Substitutions in a nanobody against a DUF6471 domain-containing protein

Target, a DUF6471 domain-containing protein from Pseudomonadota: MAAKGKDWKAKVKGTLKAELKRQGLSYADLAERLSAIGVKDNELNIKNKINRGTFTAIFLFQCLEAIGCRTIHLENL

Starting nanobody: QVQLVESGGGLVQAGGSLRLSCAASGFRISDVPQAWYRQAPGKEREWVAAIFRLMGGTKYADSVKGRFTISRDNAKNTVYLQMNSLKPEDTAVYYCYVVPKGKYWGQGTQVTVSA

Predicted structure:
Amino acid sequence: MAAKGKDWKAKVKGTLKAELKRQGLSYADLAERLSAIGVKDNELNIKNKINRGTFTAIFLFQCLEAIGCRTIHLENL
Amino acid sequence: QVQLVESGGGLVQAGGSLRLSCAASGFRISDVPQAWYRQAPGKEREWVAAIFRLMGGTKYADSVKGRFTISRDNAKNTVYLQMNSLKPEDTAVYYCYVVPKGKYWGQGTQVTVSA
């Protein structure tokens, strides 16, 4: 099975966006949850960071903590 | 319905200690992170501490690190803030905060630290 070249940025941001959508959380909701765990950032910066898909693994784990997500499924292709 | 009730505030001399409690109902505190915020007169609300559920551990604002400890008792569905070596600058209304499926604040508990 030949796979097309994969845009890792698209996969990473898509994973986080899918979980936000599954939980019905806006970027404003995420910003508020991140603030509550001591991650100081505003909604616009969070939105841009996510849409660029270049956020750190640290930021990803902070988001997962903030939204209570225990798992991510990489096999959904 | 979600409720958060803070208690344990009061008047204390500098160098003293207080333990704040935040009794939660309508959700399990083990399901979401919790935080403490404070607001001094004429100032914006300030994040103080958080306790994580997934990654474990705690995080503190630099101004309170080493003096304050956030903890929780899942059986009592209660979050605590142990405040030691209190300073007049710690005078504020302290709020418990949680975001299970929305934004919820308690009504706050006053902490006053005299010189």

The site comprises the target's helical residues E32, R33, S35, A36, I37, F61 and L64 to I67, with loop residues G38 and G68 to R70. Numbering is sequential along each chain, with no antibody scheme. All structures are modeled and all binding outcomes are predicted from them, not measured. Each variant is compared with the parent, the best design so far, and substitutions are always in the binder.

With P100→W in CDR3, the binder is predicted to hold the target about as before. The proline's backbone hydrogen bond to target R33 goes, and tryptophan finds no lasting partner. A new backbone bond from binder S30 to target R70 may compensate. The parent stays.

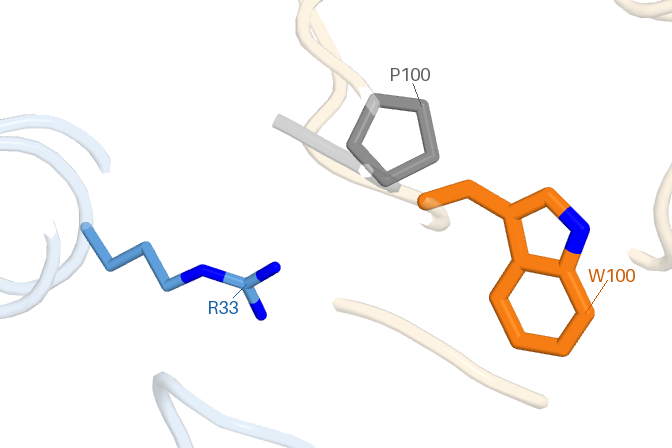
P100→W near target R33, with the old side chain gray, the new one orange and target residues blue. In every panel, a dashed line is a polar contact in that particular model; the text follows the consensus of the predictions, so the two can differ.

Our model estimates that L54→R in CDR2 diminishes binding. Leucine rests against target E65 and hydrogen-bonds to it through the backbone. The variant has no reliable pose, so the cause is an inference: nearby target R70 may repel the added positive charge. Leucine is kept.

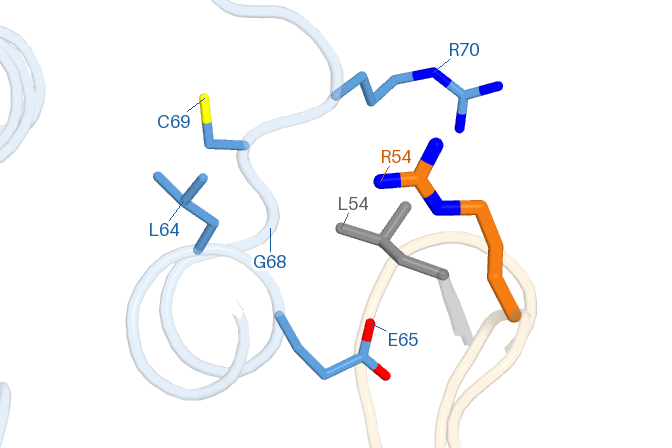
L54→R with target L64, E65, G68, C69 and R70.

It would seem that R53→Y + Y97→A + V99→Q + P100→D leaves predicted affinity lower. In the parent, binder R53 bonds to target E65 and G68, Y97 to target E32, and the V99 and P100 backbones to target R33. Alanine cannot make the tyrosine's bond, but with no dependable pose, no single substitution can be blamed. The set is dropped.

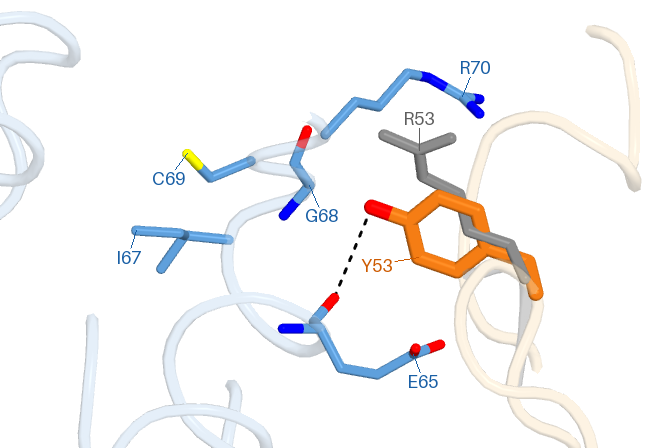
R53→Y with target E65 and I67 to R70.

With A35→F in CDR1, the binder is expected to bind far less avidly. The alanine's methyl group sits against target A36, and a phenyl ring probably has no room there. The variant cannot be placed with confidence, and alanine stays.

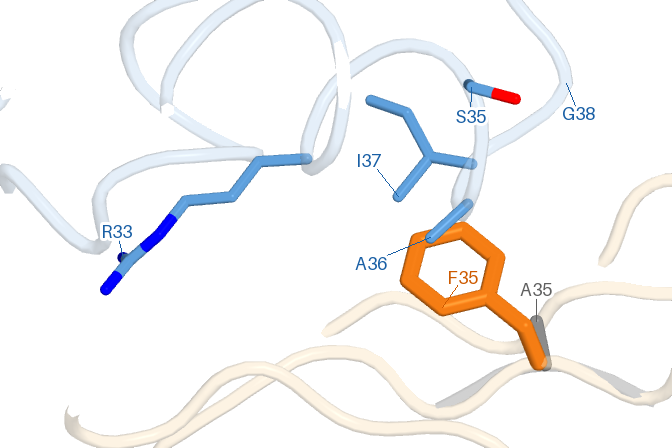
A35→F, laid onto the parent's pose, with target R33 and S35 to G38.

Our model estimates that R53→E leaves binding essentially unchanged. Glutamate turns a like-charge encounter with target R70 into a salt bridge and keeps the backbone bond to target E65. It also gives up arginine's hydrogen bond and packing at target G68, which may cancel the benefit. The parent is retained.

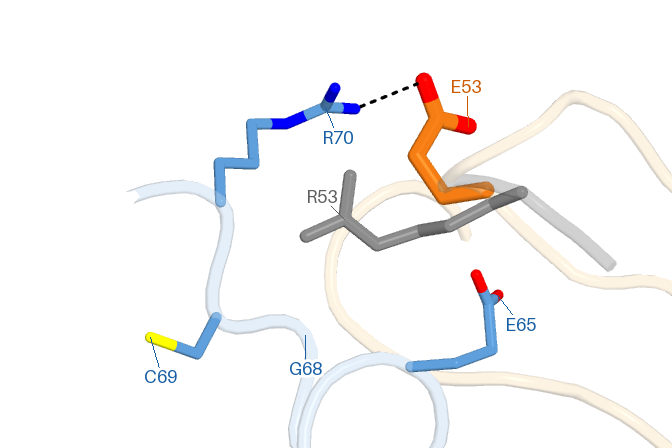
R53→E with target E65, G68, C69 and R70.

Q34→R + F52→A + K59→R appears to lower predicted affinity. Binder Q34 has no persistent contact, F52 covers target I37 and E65, and K59 bonds to the backbone of target G38. Stripping the ring from position 52 plausibly leaves a hydrophobic gap, though no trustworthy pose is available to show it. None is kept.

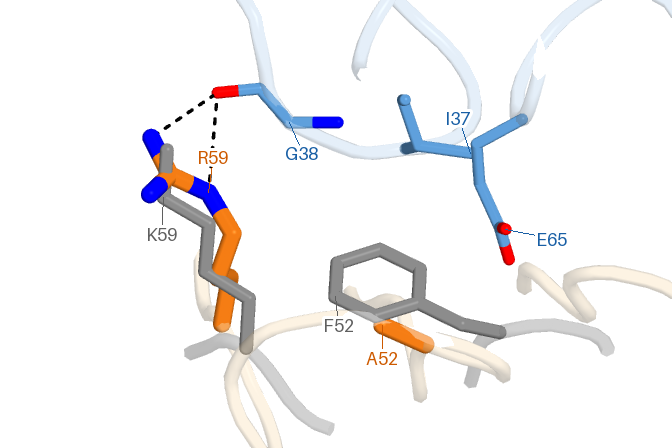
K59→R and F52→A with target I37, G38 and E65.

With A35→V + A50→S + F52→L, the modeled binder holds the target less avidly. The original residues lie against target A36 and I37, and the variant's placement is uncertain. Valine may crowd A36, or serine may be too polar beside I37, but the effects cannot be separated. The parent stands.

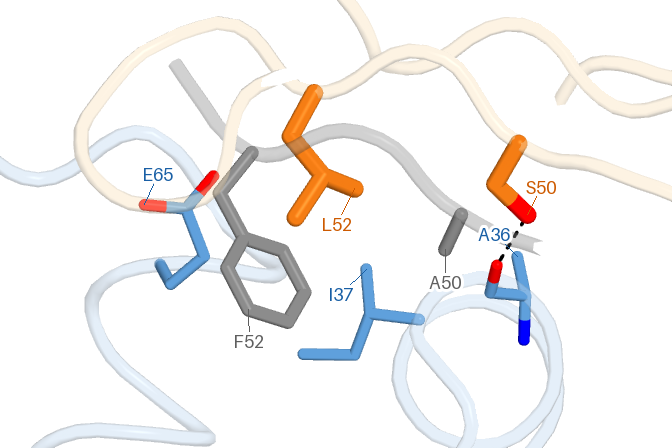
F52→L and A50→S with target A36, I37 and E65.

Our model estimates that P33→H + L54→N + M55→H + V99→Q sharply diminishes binding. Binder P33 touches target I37 and E65, L54 leans on E65, M55 grazes it, and V99 meets target R33. All these nonpolar side chains turn polar, which may cost too much packing. No convincing pose emerges, and the set is discarded.

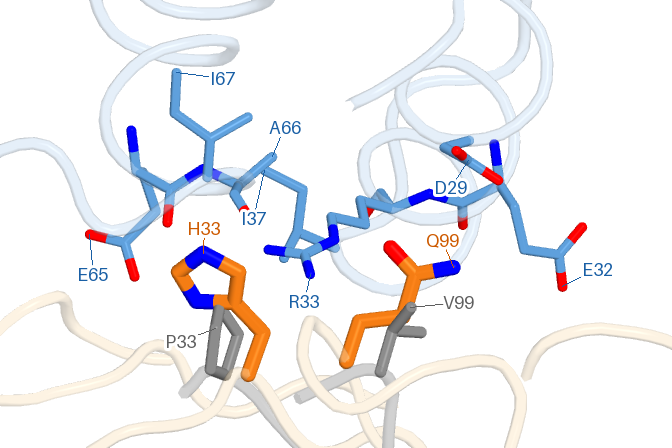
P33→H and V99→Q, laid onto the parent's pose, with target residues including E32, R33, I37 and E65.

It would seem that V99→P leaves predicted affinity about where it was. Proline, similarly compact and nonpolar, preserves both the packing and the backbone bond to target R33. Binder K101 gains a hydrogen bond to the backbone of target Q23, to no evident advantage. Valine stays.

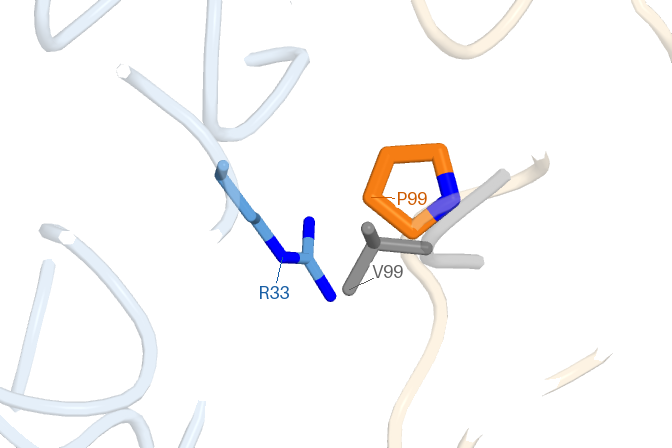
V99→P beside target R33.

With L54→I, the binder is predicted to bind more avidly. Isoleucine keeps leucine's backbone bond and packing at target E65 and also reaches target G68 and R70, so its branching seems to fit this loop better. Binder M55 settles against E65, while binder R53 trades its closeness to target R70 for target R33, and binder Y37 leaves target A36. This variant becomes the parent.

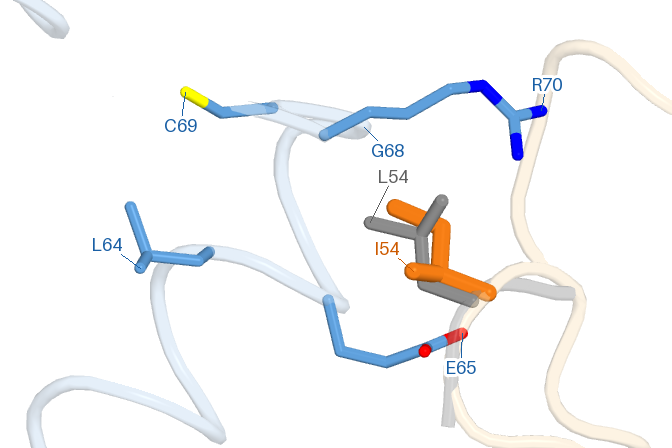
L54→I with target L64, E65, G68, C69 and R70.

Our model estimates that P33→I + F52→K + R53→D weakens binding. Binder P33 and F52 both cover target I37, while R53 bonds to the backbone of target E65 and A66. Burying lysine against I37 could be costly, as could aspartate near E65, but the pose is too uncertain to tell. The parent is unchanged.

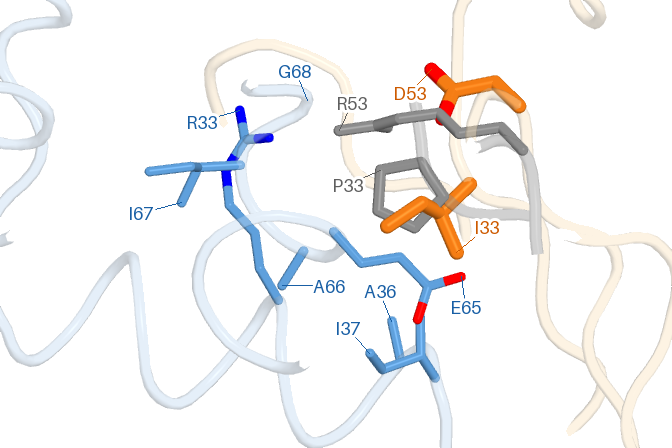
P33→I and R53→D with target residues including R33, I37, E65 and A66.

F52→L + M55→F + K59→E + P100→Q appears to raise predicted affinity. Leucine still covers target I37 and E65, and F55 adds target F61 to methionine's contacts with E65. Binder E59 loses lysine's bond to target G38, Q100 has no settled contact, and binder R53 returns to target G68. The aromatic pairing with F61 is a plausible source of the gain, though it is not tested alone. All four pass into the new parent.

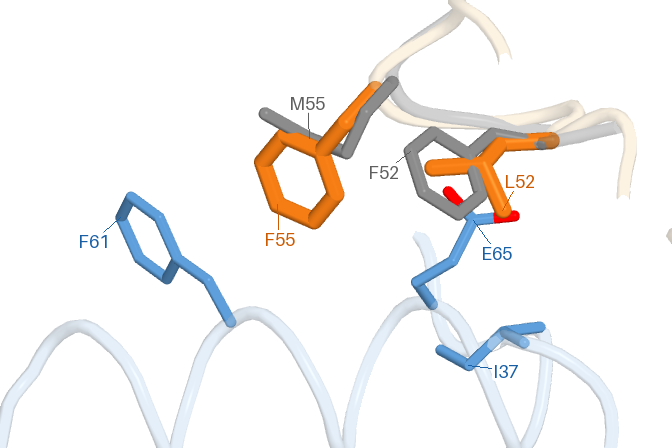
M55→F and F52→L with target I37, F61 and E65.

With L52→F + I54→A + G56→W + Y97→L, the binder is expected to bind less avidly. F52 makes the same contacts as leucine, but A54 abandons target E65 and G68 to R70, and L97 cannot hydrogen-bond to target E32. Binder W56 reaches target F61 as F55 loses it. These losses apparently outweigh a new salt bridge from binder D31 to target R70, and the variant is set aside.

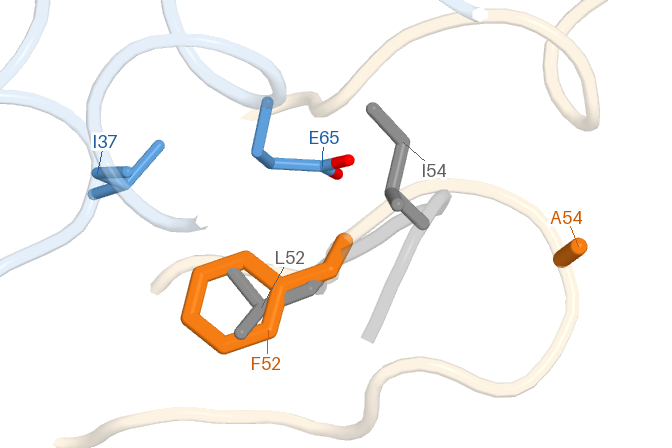
I54→A and L52→F, with the parent laid onto the new pose, beside target I37 and E65.

Our model estimates that G102→P in CDR3 makes little difference to binding. Neither residue holds on to the target. Binder Y37 and V99 gain contact with target A36, while binder P33 leaves target I37 and binder R53 leaves target G68, seemingly an even trade. The parent stays.

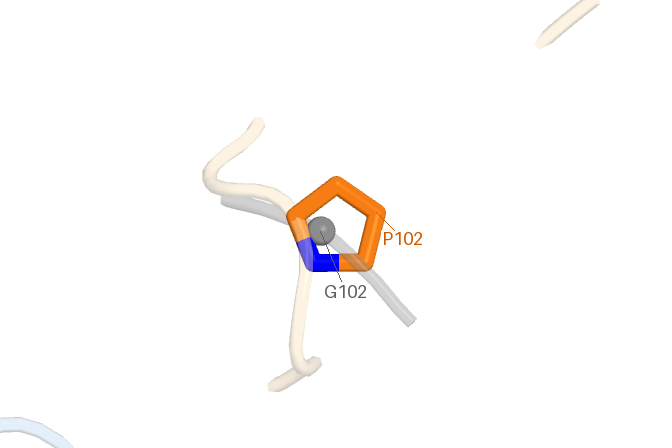
G102→P, with no target residue close enough to draw.

It would seem that I29→V in CDR1 leaves computed affinity much the same. Neither side chain engages the target. Binder K103 loses its salt bridge to target E32 and R53 its packing against target G68, suggesting that neither contact is essential. Isoleucine is kept.

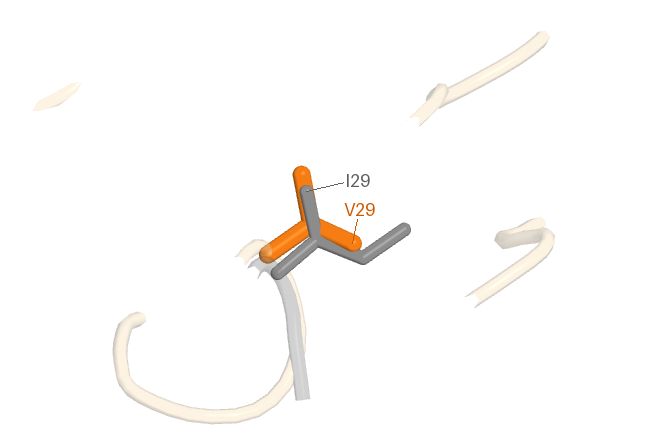
I29→V, with no target residue near enough to show.

With P33→S + R53→F + G102→P, the binder is predicted to bind far more avidly. Serine exchanges proline's contact with target I37 for a hydrogen bond to target E65. F53 keeps the backbone bond to E65 and lies against target G68 and R70, replacing like-charge repulsion with a ring that suits arginine. P102 only skims target E32 and R33, while binder V99 gains target A36 and I37. Since G102→P alone is neutral, the gain probably comes from position 33, position 53 or both. All three are carried forward.

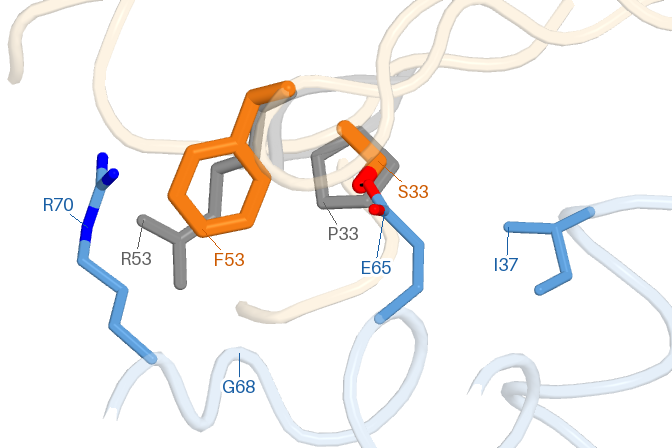
R53→F and P33→S with target I37, E65, G68 and R70.

Our model estimates that L52→T + F55→N + P102→R greatly diminishes binding. Threonine retains contact with target I37 and E65 and adds a hydrogen bond to E65. Asparagine, however, loses target F61 and the backbone bond to E65, and R102 finds no partner. Binder I54, V99 and Q100 also shed contacts, while K103 regains its salt bridge to target E32. Losing the F55 ring is a likely contributor, though not isolated. The parent stands.

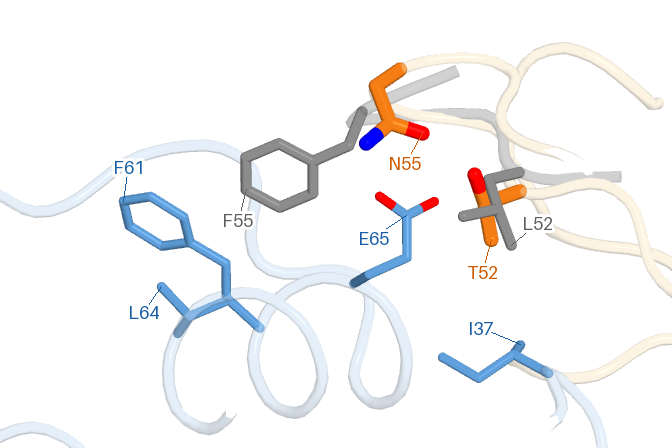
L52→T and F55→N with target I37, F61, L64 and E65.

The best design carries P33→S + F52→L + R53→F + L54→I + M55→F + K59→E + P100→Q + G102→P. Its modeled interface is confident, and it is predicted to bind far better than the start.

Final nanobody: QVQLVESGGGLVQAGGSLRLSCAASGFRISDVSQAWYRQAPGKEREWVAAILFIFGGTEYADSVKGRFTISRDNAKNTVYLQMNSLKPEDTAVYYCYVVQKPKYWGQGTQVTVSA

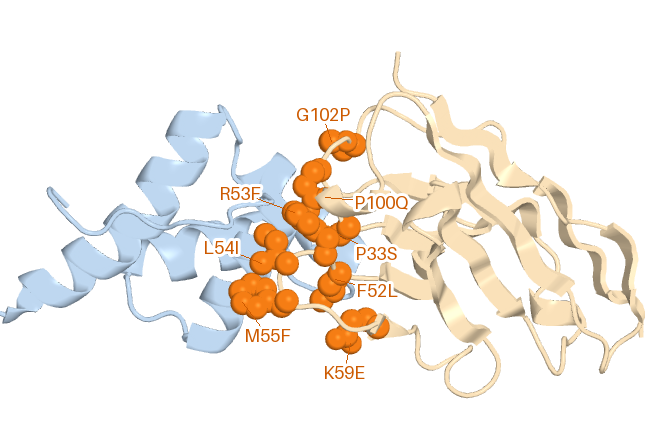
The final complex, target pale blue and binder pale orange, with side chains that differ from the start as orange spheres.

The predictions favor a hydrophobic CDR2 wrapped around target E65, bonding to it through the backbone of binder positions 53 to 55, with a small hydrogen-bonding serine at binder position 33. Isoleucine at 54, reaching target G68 to R70, is the one gain shown in isolation. Phenylalanine at 53 against target R70, phenylalanine at 55 against target F61 and leucine at 52 over target I37 are supported only in combinations.

Around target A36 and I37, the favored design keeps binder Y37, W47, A50 and V99. Binder Y97 bonds to target E32, and Q100 ends up bonded to the backbone of target E65 and A66. The predictions argue against a bulky ring at binder position 35 and arginine at 54 and, less directly, against small or polar replacements at 52, 54, 55 and 97. Added salt bridges do not by themselves ensure a predicted gain, and close nonpolar fit appears to matter more.